# A minibinder for a Methylosinus invasion associated locus B protein

The target is an invasion associated locus B family protein from Methylosinus, or possibly one domain of it. Its site was a face of strands carrying aromatic and polar side chains, bordered by acidic loops. The starting binder had 87 residues and three helices. All structures and binding outcomes here were computed by structure prediction rather than measured.

Target sequence: MLRARTAALFAALSGAASPATAQGRVWDYRFDAGEPPMAYLDYGVPETDDSLGGFHCAAHSGAVTVFISETDGKQKAGKAATAIFAVGETQTKIAGKLAPNEEAGVPSFEGRIAADDPIFAAMARGETLVVTIGGSKQSAPLKGVAGKVEKFVEACRKK

Starting binder: QSLARRFLRLQRRGLSPGGLDALFWRYQNRKYNYERFLERARAERRQQGQRRFSPRDRRRIAQLKARYLRAKSRFQRRLRRQLRRLQ

The predicted pose of the binder on its target:
């Protein structure tokens, strides 16, 4: 009896994968008024490193950097890749590359899109963003994101 | 010229090496997490009329700060290496 209780406690505490993979992720918008000013829209667990990824821009540059933290690891870092972002019937193909991500242990995706890309308006109205990169397929619910996406697009839009 | 501005120039020119954007993302995320926690902890300390953070809050602030500074250092080293290669 004593051994079963002790083993269960240590096993429950020792390095179980964080429940934050899809659980507890939220959309977050922030504006950093630094030099240069930057806008960020991210889908992740607050105050942790757990994030699907997201978007950032230099303010009013018209150009958005897309970052997806993890792919399925079946393609090597350094290769060109295309991400497909889909919301319902709206989709956009994002040319980019797979990049090393030592902390994730699998390649990340890096790409660029225009701040006026129709995917942002679709995110404001739709239910689910689906991100496909080769064999990697991930999703984020869009409930509650509309105001945050609108703020992000306005911050990135070329004046 | 700040290093952030130099990094953004590399991005615009298509000269950001693979993995630098991941380091930038991690650095900025950890900076934001540290700053938000610190802001909340300061507000709670003021609301409770206390001059010091609780021991729990002090430990968390130190942890978040260390994670942030390590990510900043890794990004800055990689960025500086790239800038040297382009000279």
């Amino acid at each position: 009896m004593l051994r079963a209780r002790t083993a269960a406690l240590f096993a429950a505490l020792s390095g179980a994968a964080s429940p934050a993979t899809a659980q507890g992720r939220v959309w977050d918008y922030r504006f950093d008024a630094g030099e240069p000013p930057m806008a960020y829209l991210d889908y992740g667990v607050p105050e942790t490193d757990d994030s699907l990824g997201g978007f950032h821009c230099a303010a009013h540059s018209g150009a958005v950097t897309v970052f997806i933290s993890e792919t399925d690891g079946k393609q090597k870092a350094g290769k060109a890749a295309t991400a497909i972002f889909a919301v319902g019937e709206t989709q956009t193909k994002i040319a980019g590359k797979l990049a090393p991500n030592e902390e994730a242990g699998v390649p990340s995706f890096e790409g660029r899109i225009a701040a006026d890309d129709p995917i942002f308006a679709a995110m404001a109205r739709g239910e689910t963003l689906v991100v496909t990169i080769g064999g990697s397929k991930q999703s984020a619910p869009l409930k509650g994101v509309a105001g945050k996406v609108e703020k992000f697009v306005e911050a990135c839009r070329k004046k | 010229q700040s290093l952030a501005r130099r990094f953004l120039r590399l991005q615009r020119r298509g000269l950001s090496p693979g993995g630098l954007d991941a380091l930038f993302w991690r650095y900025q995320n950890r900076k934001y997490n540290y700053e938000r926690f610190l802001e909340r902890a300061r507000a709670e300390r003021r609301q409770q009329g206390q001059r010091r953070f609780s021991p729990r809050d002090r430990r968390r602030i130190a942890q978040l700060k260390a994670r942030y500074l390590r990510a900043k250092s890794r990004f800055q080293r990689r960025l500086r290496r790239q800038l040297r290669r382009l000279q």

Each mutant was built on the template, meaning the best design up to that point, and compared with it.

## The binder's loops and the start of helix 2

The first mutant had threonine in place of Gly19, a residue in the loop before helix 2 that only grazed the target's Ala99 and Pro100. Predicted binding under this mutation was severely impaired. Threonine made the same faint contacts, and binder Asp21 gained a salt bridge to target Lys97. However, binder Trp25 lost its hydrogen bond to target Asp42, and binder Asn29 lost its bond to the backbone of target Thr48. The loop may need glycine's conformational freedom to seat helix 2.

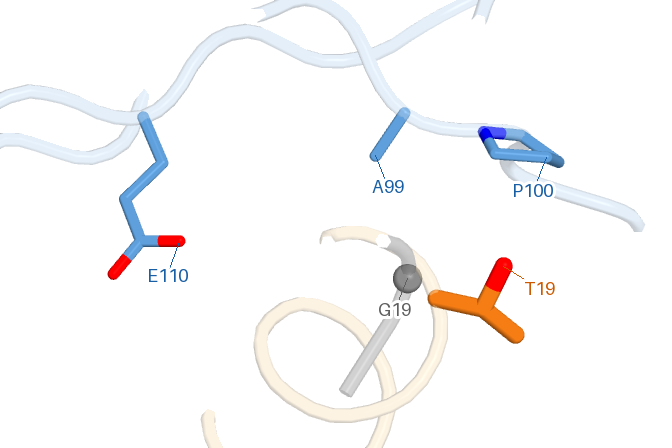
Threonine in place of Gly19 near target Ala99, Pro100 and Glu110, with the old side chain gray, the new one orange and target residues blue. Only one of the repeated predictions is pictured each time, with dashes for its possible hydrogen bonds; some don't hold up in repeat predictions, and the text doesn't count them.

Next came threonine in place of Asp21, which lay on helix 2 against the like-charged target Glu110. This mutation raised predicted affinity, and the mutant became the template. Thr21 hydrogen-bonded to Glu110 and packed against both it and target Phe67. The likely explanation was that repulsion had given way to a hydroxyl suited to the carboxylate and a methyl group suited to the ring.

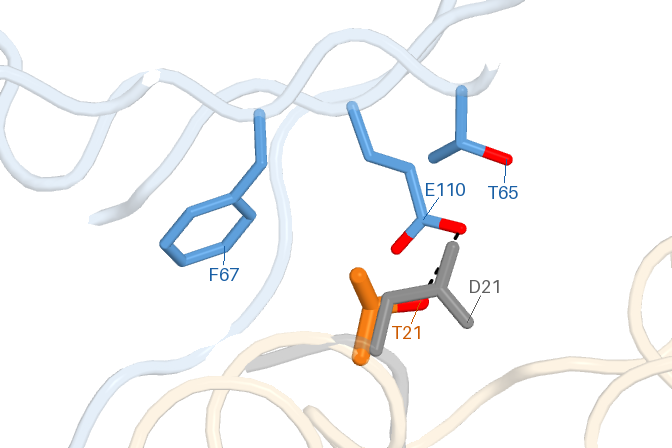
Threonine in place of Asp21, with target Thr65, Phe67 and Glu110.

Aspartate was then put in place of Ser54, in the loop before helix 3, which had no stable contact with the target. When introduced into this binder, it had essentially no effect on modelled binding and was not kept. The aspartate also found no partner, presumably being too far from the site to matter.

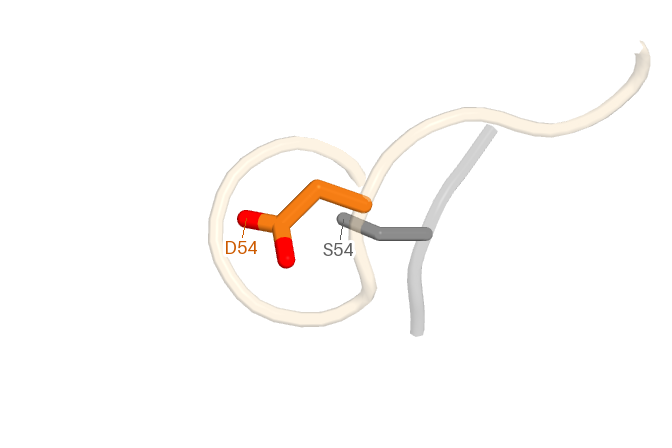
Aspartate in place of Ser54, with no target residue near enough to draw.

## Helix 2 and its neighbours

The next mutant combined phenylalanine in place of Arg26 with glutamate in place of Arg67. Arg26, on helix 2, had packed against and formed salt bridges with target Asp49 and Glu103, while Arg67, on helix 3, had paired with Asp49. With these mutations, the binder was predicted to grip the target less well, and both were dropped. Phe26 retained the packing without the salt bridges, and Glu67 made no lasting contact. Removing positive charge and adding negative charge beside acidic loops probably hurt, though the mutations' shares could not be separated.

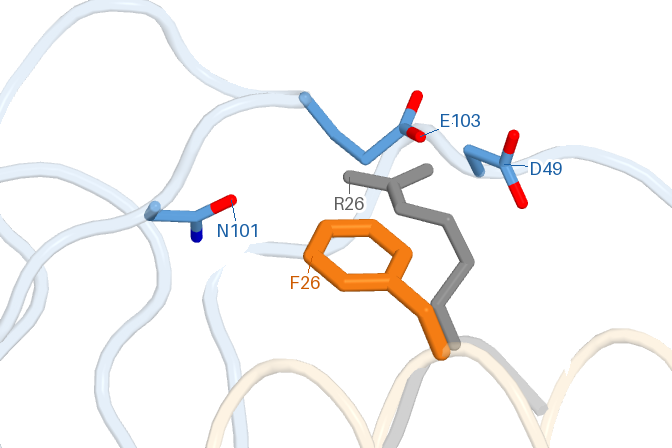
Phenylalanine in place of Arg26, with target Asp49, Asn101 and Glu103.

Glycine was next tried in place of both Ala22 and Phe24 on helix 2. Ala22 had rested on target Phe67 and Asn101, and Phe24 on target Met38 and His56. Here the pair lowered computed binding, so the template stood. Gly22 scarcely reached Phe67, Gly24 had no consistent contact, and the hydrogen bonds from binder Gln11 to target Thr65 and binder Gln28 to target Tyr40 disappeared. Lost packing and glycine's tendency to loosen helices could both have contributed.

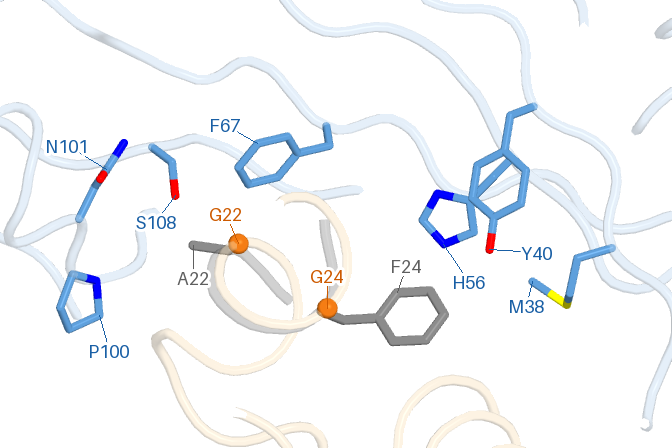
Glycine in place of Ala22 and Phe24, with target residues including Met38, His56, Phe67 and Asn101.

Another mutant had glutamate in place of Pro17, a loop residue that brushed target Lys97, and glutamine in place of Ala22, which sat on target Phe67 and Asn101. Under these mutations, predicted binding was largely unaffected, and neither was carried forward. Glu17 remained only marginally in touch with Lys97, while Gln22 kept alanine's partners. Position 22 apparently had room for a longer side chain.

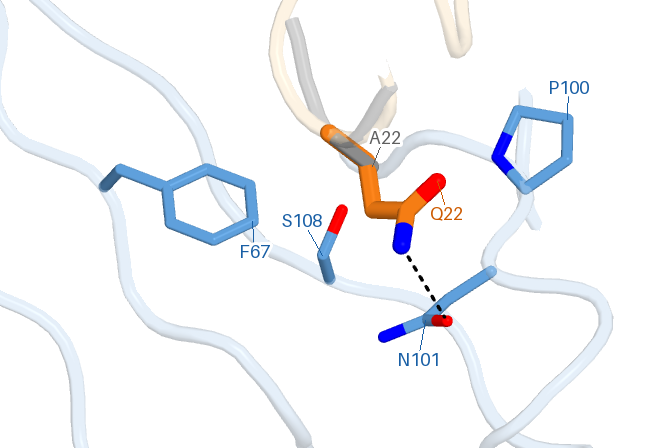
Glutamine in place of Ala22, with target Phe67, Pro100, Asn101 and Ser108.

Alanine in place of Arg59 altered a helix 3 position with no regular target contact. Modelled binding under this mutation was preserved, and the template was unchanged. Alanine made no contact either, suggesting that this arginine contributed little to the interface.

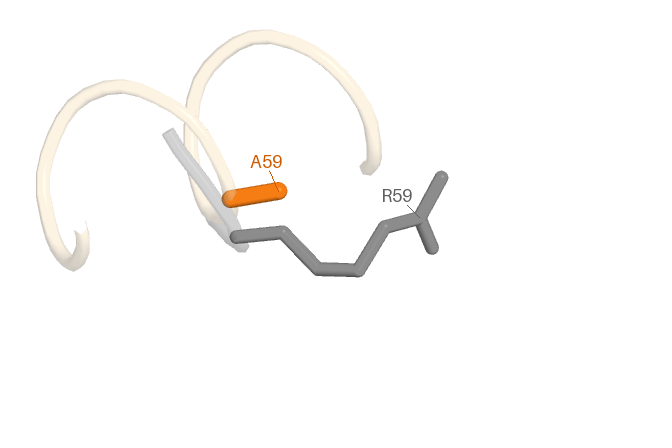
Alanine in place of Arg59, with no target residue within drawing range.

Proline in place of Gly18 was then paired with glutamine in place of Asn29. Gly18, in the loop, had skimmed target Pro100, and Asn29, on helix 2, had hydrogen-bonded to the backbone of target Thr48. Together they raised predicted affinity, and both entered the template. Pro18 packed against Pro100, Gln29 lay against target Asp49, and binder Arg26 gained a hydrogen bond to the Asp49 backbone. Proline may have stiffened the loop while adding nonpolar contact, and glutamine's extra reach may have suited the acidic edge. Neither was tested alone.

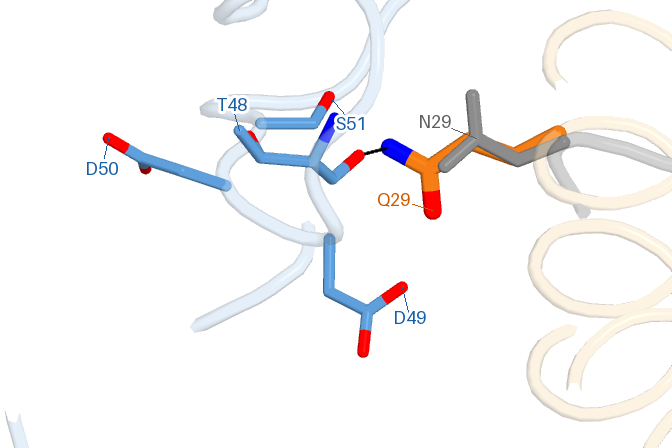
Glutamine in place of Asn29, with target Thr48, Asp49, Asp50 and Ser51.

## Helix 1 and the surrounding rim

The following mutant carried phenylalanine in place of Leu8 and methionine in place of Arg26. Leu8, on helix 1, had packed against target Pro36 and Met38, while Arg26 had engaged target Asp49 and Glu103. When introduced together, they impaired predicted binding and were discarded. Phe8 left Pro36 and lay against target Met38, Cys57 and Ala58. Met26 still touched both acidic residues but made no polar bonds to them. Either the ring's altered fit or the loss of polar bonding could have been responsible.

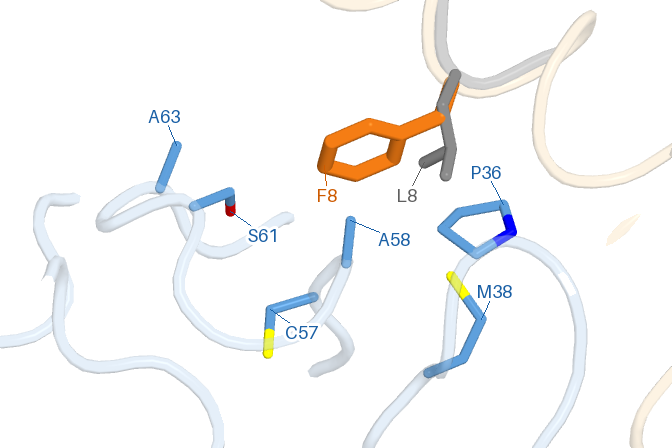
Phenylalanine in place of Leu8, with target residues including Pro36, Met38, Cys57 and Ala58.

Leucine was then placed at both Gly19, which lightly touched target Ala99 and Pro100, and binder Arg30, whose salt bridges ran from helix 2 to target Asp49 and Glu103. This binder was predicted to grip the target far worse, and the template stayed. The model could not place it reliably, so no new contacts could be read. The earlier threonine mutant made Gly19 a suspect, although losing Arg30's charge might also have mattered.

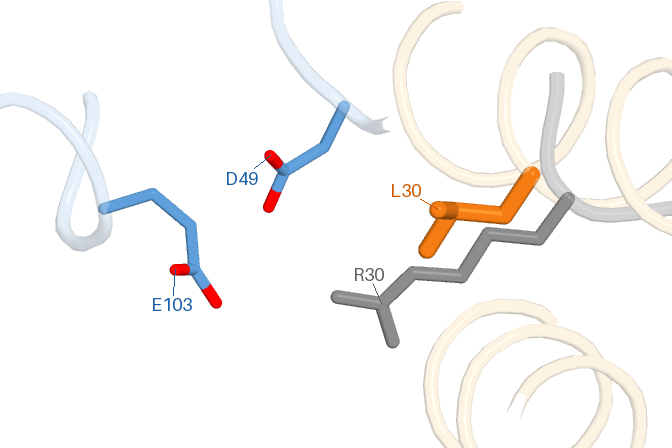
Leucine in place of binder Arg30, with target Asp49 and Glu103.

Lysine in place of Asn33 changed a helix 2 residue that had packed on target Glu47 and hydrogen-bonded to the backbone of Glu47 and Thr48. Here the mutation lowered expected binding and was not adopted. Lys33 bonded to the backbone of target Val45 and Thr48 and packed on Glu47 and Thr48, but formed no salt bridge. Binder Gln29 shifted from target Asp49 to Ser51. A short amide seemed to fit this backbone better than a long cation, despite the nearby acids.

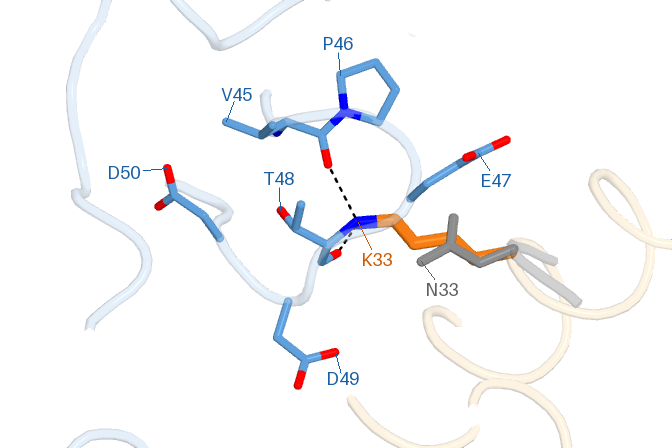
Lysine in place of Asn33, with the target stretch from Val45 to Asp50.

Aspartate in place of Ser54, still a loop position without a settled contact, was tried on the current template. Under it, predicted binding was again about the same. Asp54 gained no steady partner and was left out.

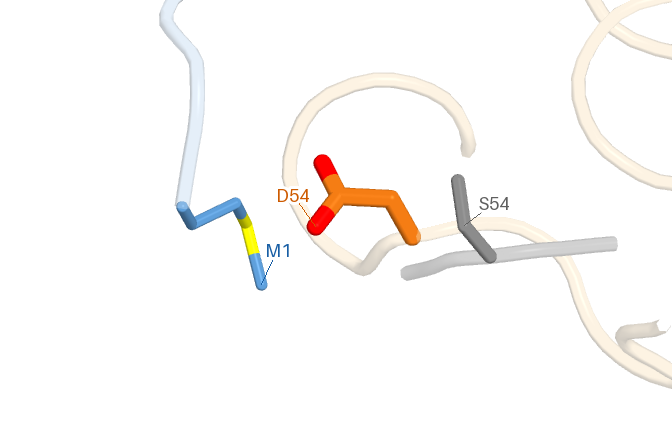
Aspartate in place of Ser54, with target Met1.

Tyrosine was next put in place of Phe7, a helix 1 residue that just reached target His56. Predicted binding under this mutation was improved, making it the new template. Tyr7 packed on His56 and hydrogen-bonded to it, while binder Leu8 added contact with target Ala58 and binder Gln28 bonded to target Arg30. The added hydroxyl probably turned a glancing contact into an anchor.

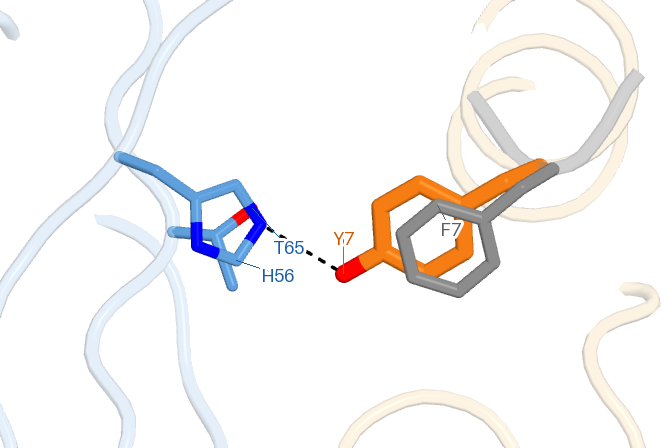
Tyrosine in place of Phe7, with target His56 and Thr65.

## Helix 2 beside the acidic loops

Tyrosine in place of Arg26 replaced the residue that formed salt bridges with target Asp49 and Glu103 and also packed on Asp49 and bonded to its backbone. The mutation left predicted affinity roughly unchanged and was not retained. Tyr26 hydrogen-bonded to target Asn101 and packed on Asn101 and Glu103. Binder Trp25 gained a hydrogen bond to target Asp42 and contact with Ser51, but lost packing on Asp42, Gly54 and His56. The new bonds may have offset the losses, so a positive charge at position 26 did not appear essential.

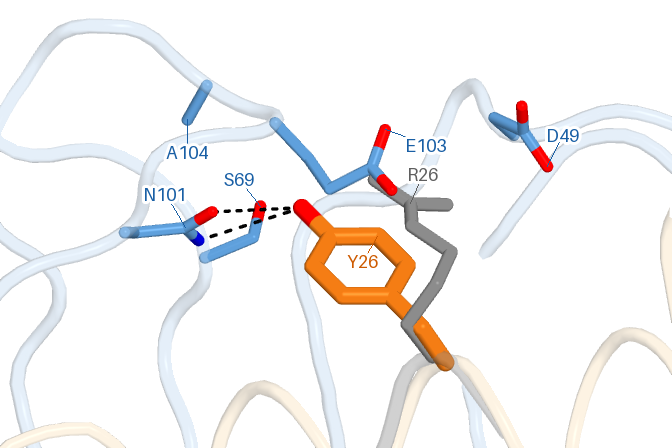
Tyrosine in place of Arg26, with target residues including Asp49, Asn101 and Glu103.

Tyrosine in place of Arg26, the partner of target Asp49 and Glu103, was also combined with leucine in place of Phe37, which lay against target Glu47 from helix 2. When introduced together, they had little effect on computed binding, and the template remained. Tyr26 again engaged target Asn101 and Glu103, while Leu37 hardly reached Glu47. Since tyrosine alone had fared similarly, Phe37's contact seemed to be worth little.

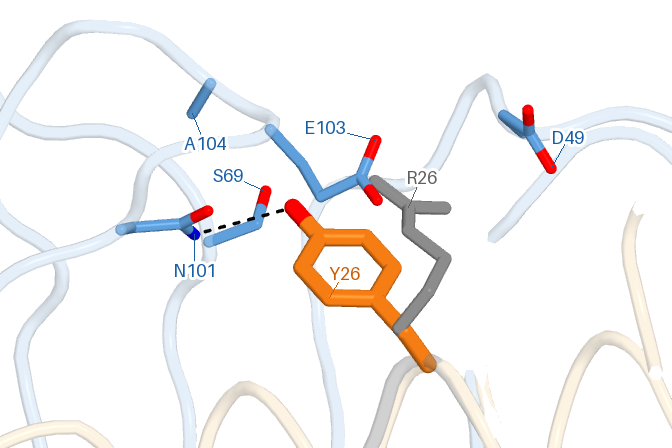
Tyrosine in place of Arg26 in the double mutant, with target residues including Asp49, Asn101 and Glu103.

## The resulting interface

The best design carried Tyr7, Pro18, Thr21 and Gln29. It was predicted to bind far better than the starting binder, with a confidently modelled interface.

Final binder: QSLARRYLRLQRRGLSPPGLTALFWRYQQRKYNYERFLERARAERRQQGQRRFSPRDRRRIAQLKARYLRAKSRFQRRLRRQLRRLQ

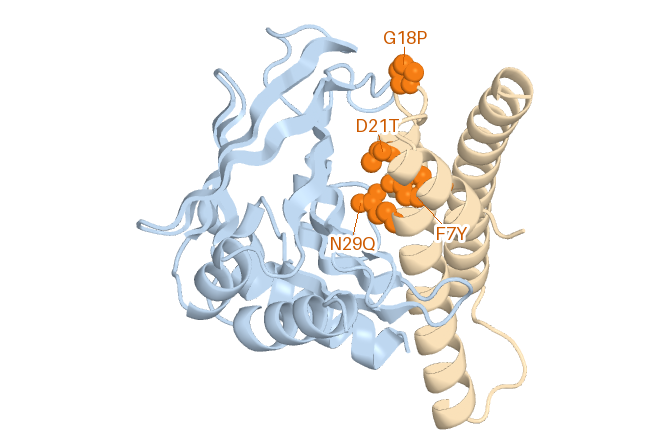
The whole final complex, with the target pale blue, the binder pale orange and side chains that differ from the start as orange spheres.

Against the target's strands, the predictions favored a small neutral hydroxyl residue at binder position 21, beside target Glu110 and Phe67, and a hydrogen-bonding aromatic at position 7, beside target His56. Binder Leu8, Ala22, Phe24 and Trp25 supplied the packing, with Trp25 spanning target Asp42, Gly53 through His56, and Phe67, although it was never mutated. In the binder's loop, the models favored keeping Gly19, with Pro18 supported only in combination with Gln29.

Along the acidic loops, they favored a short amide at binder position 33 and a side chain capable of polar bonding, arginine or tyrosine, at 26. Binder Arg30, Arg40 and Arg74 provided further salt bridges, none tested alone, while positions 37, 54 and 59 tolerated the changes tried. The predictions argued against an acid facing target Glu110, a larger residue at 19, lysine at 33 and paired glycines at 22 and 24. Less certainly, because those mutants carried other mutations, they also disfavored nonpolar replacements for the arginines facing target Asp49 and Glu103.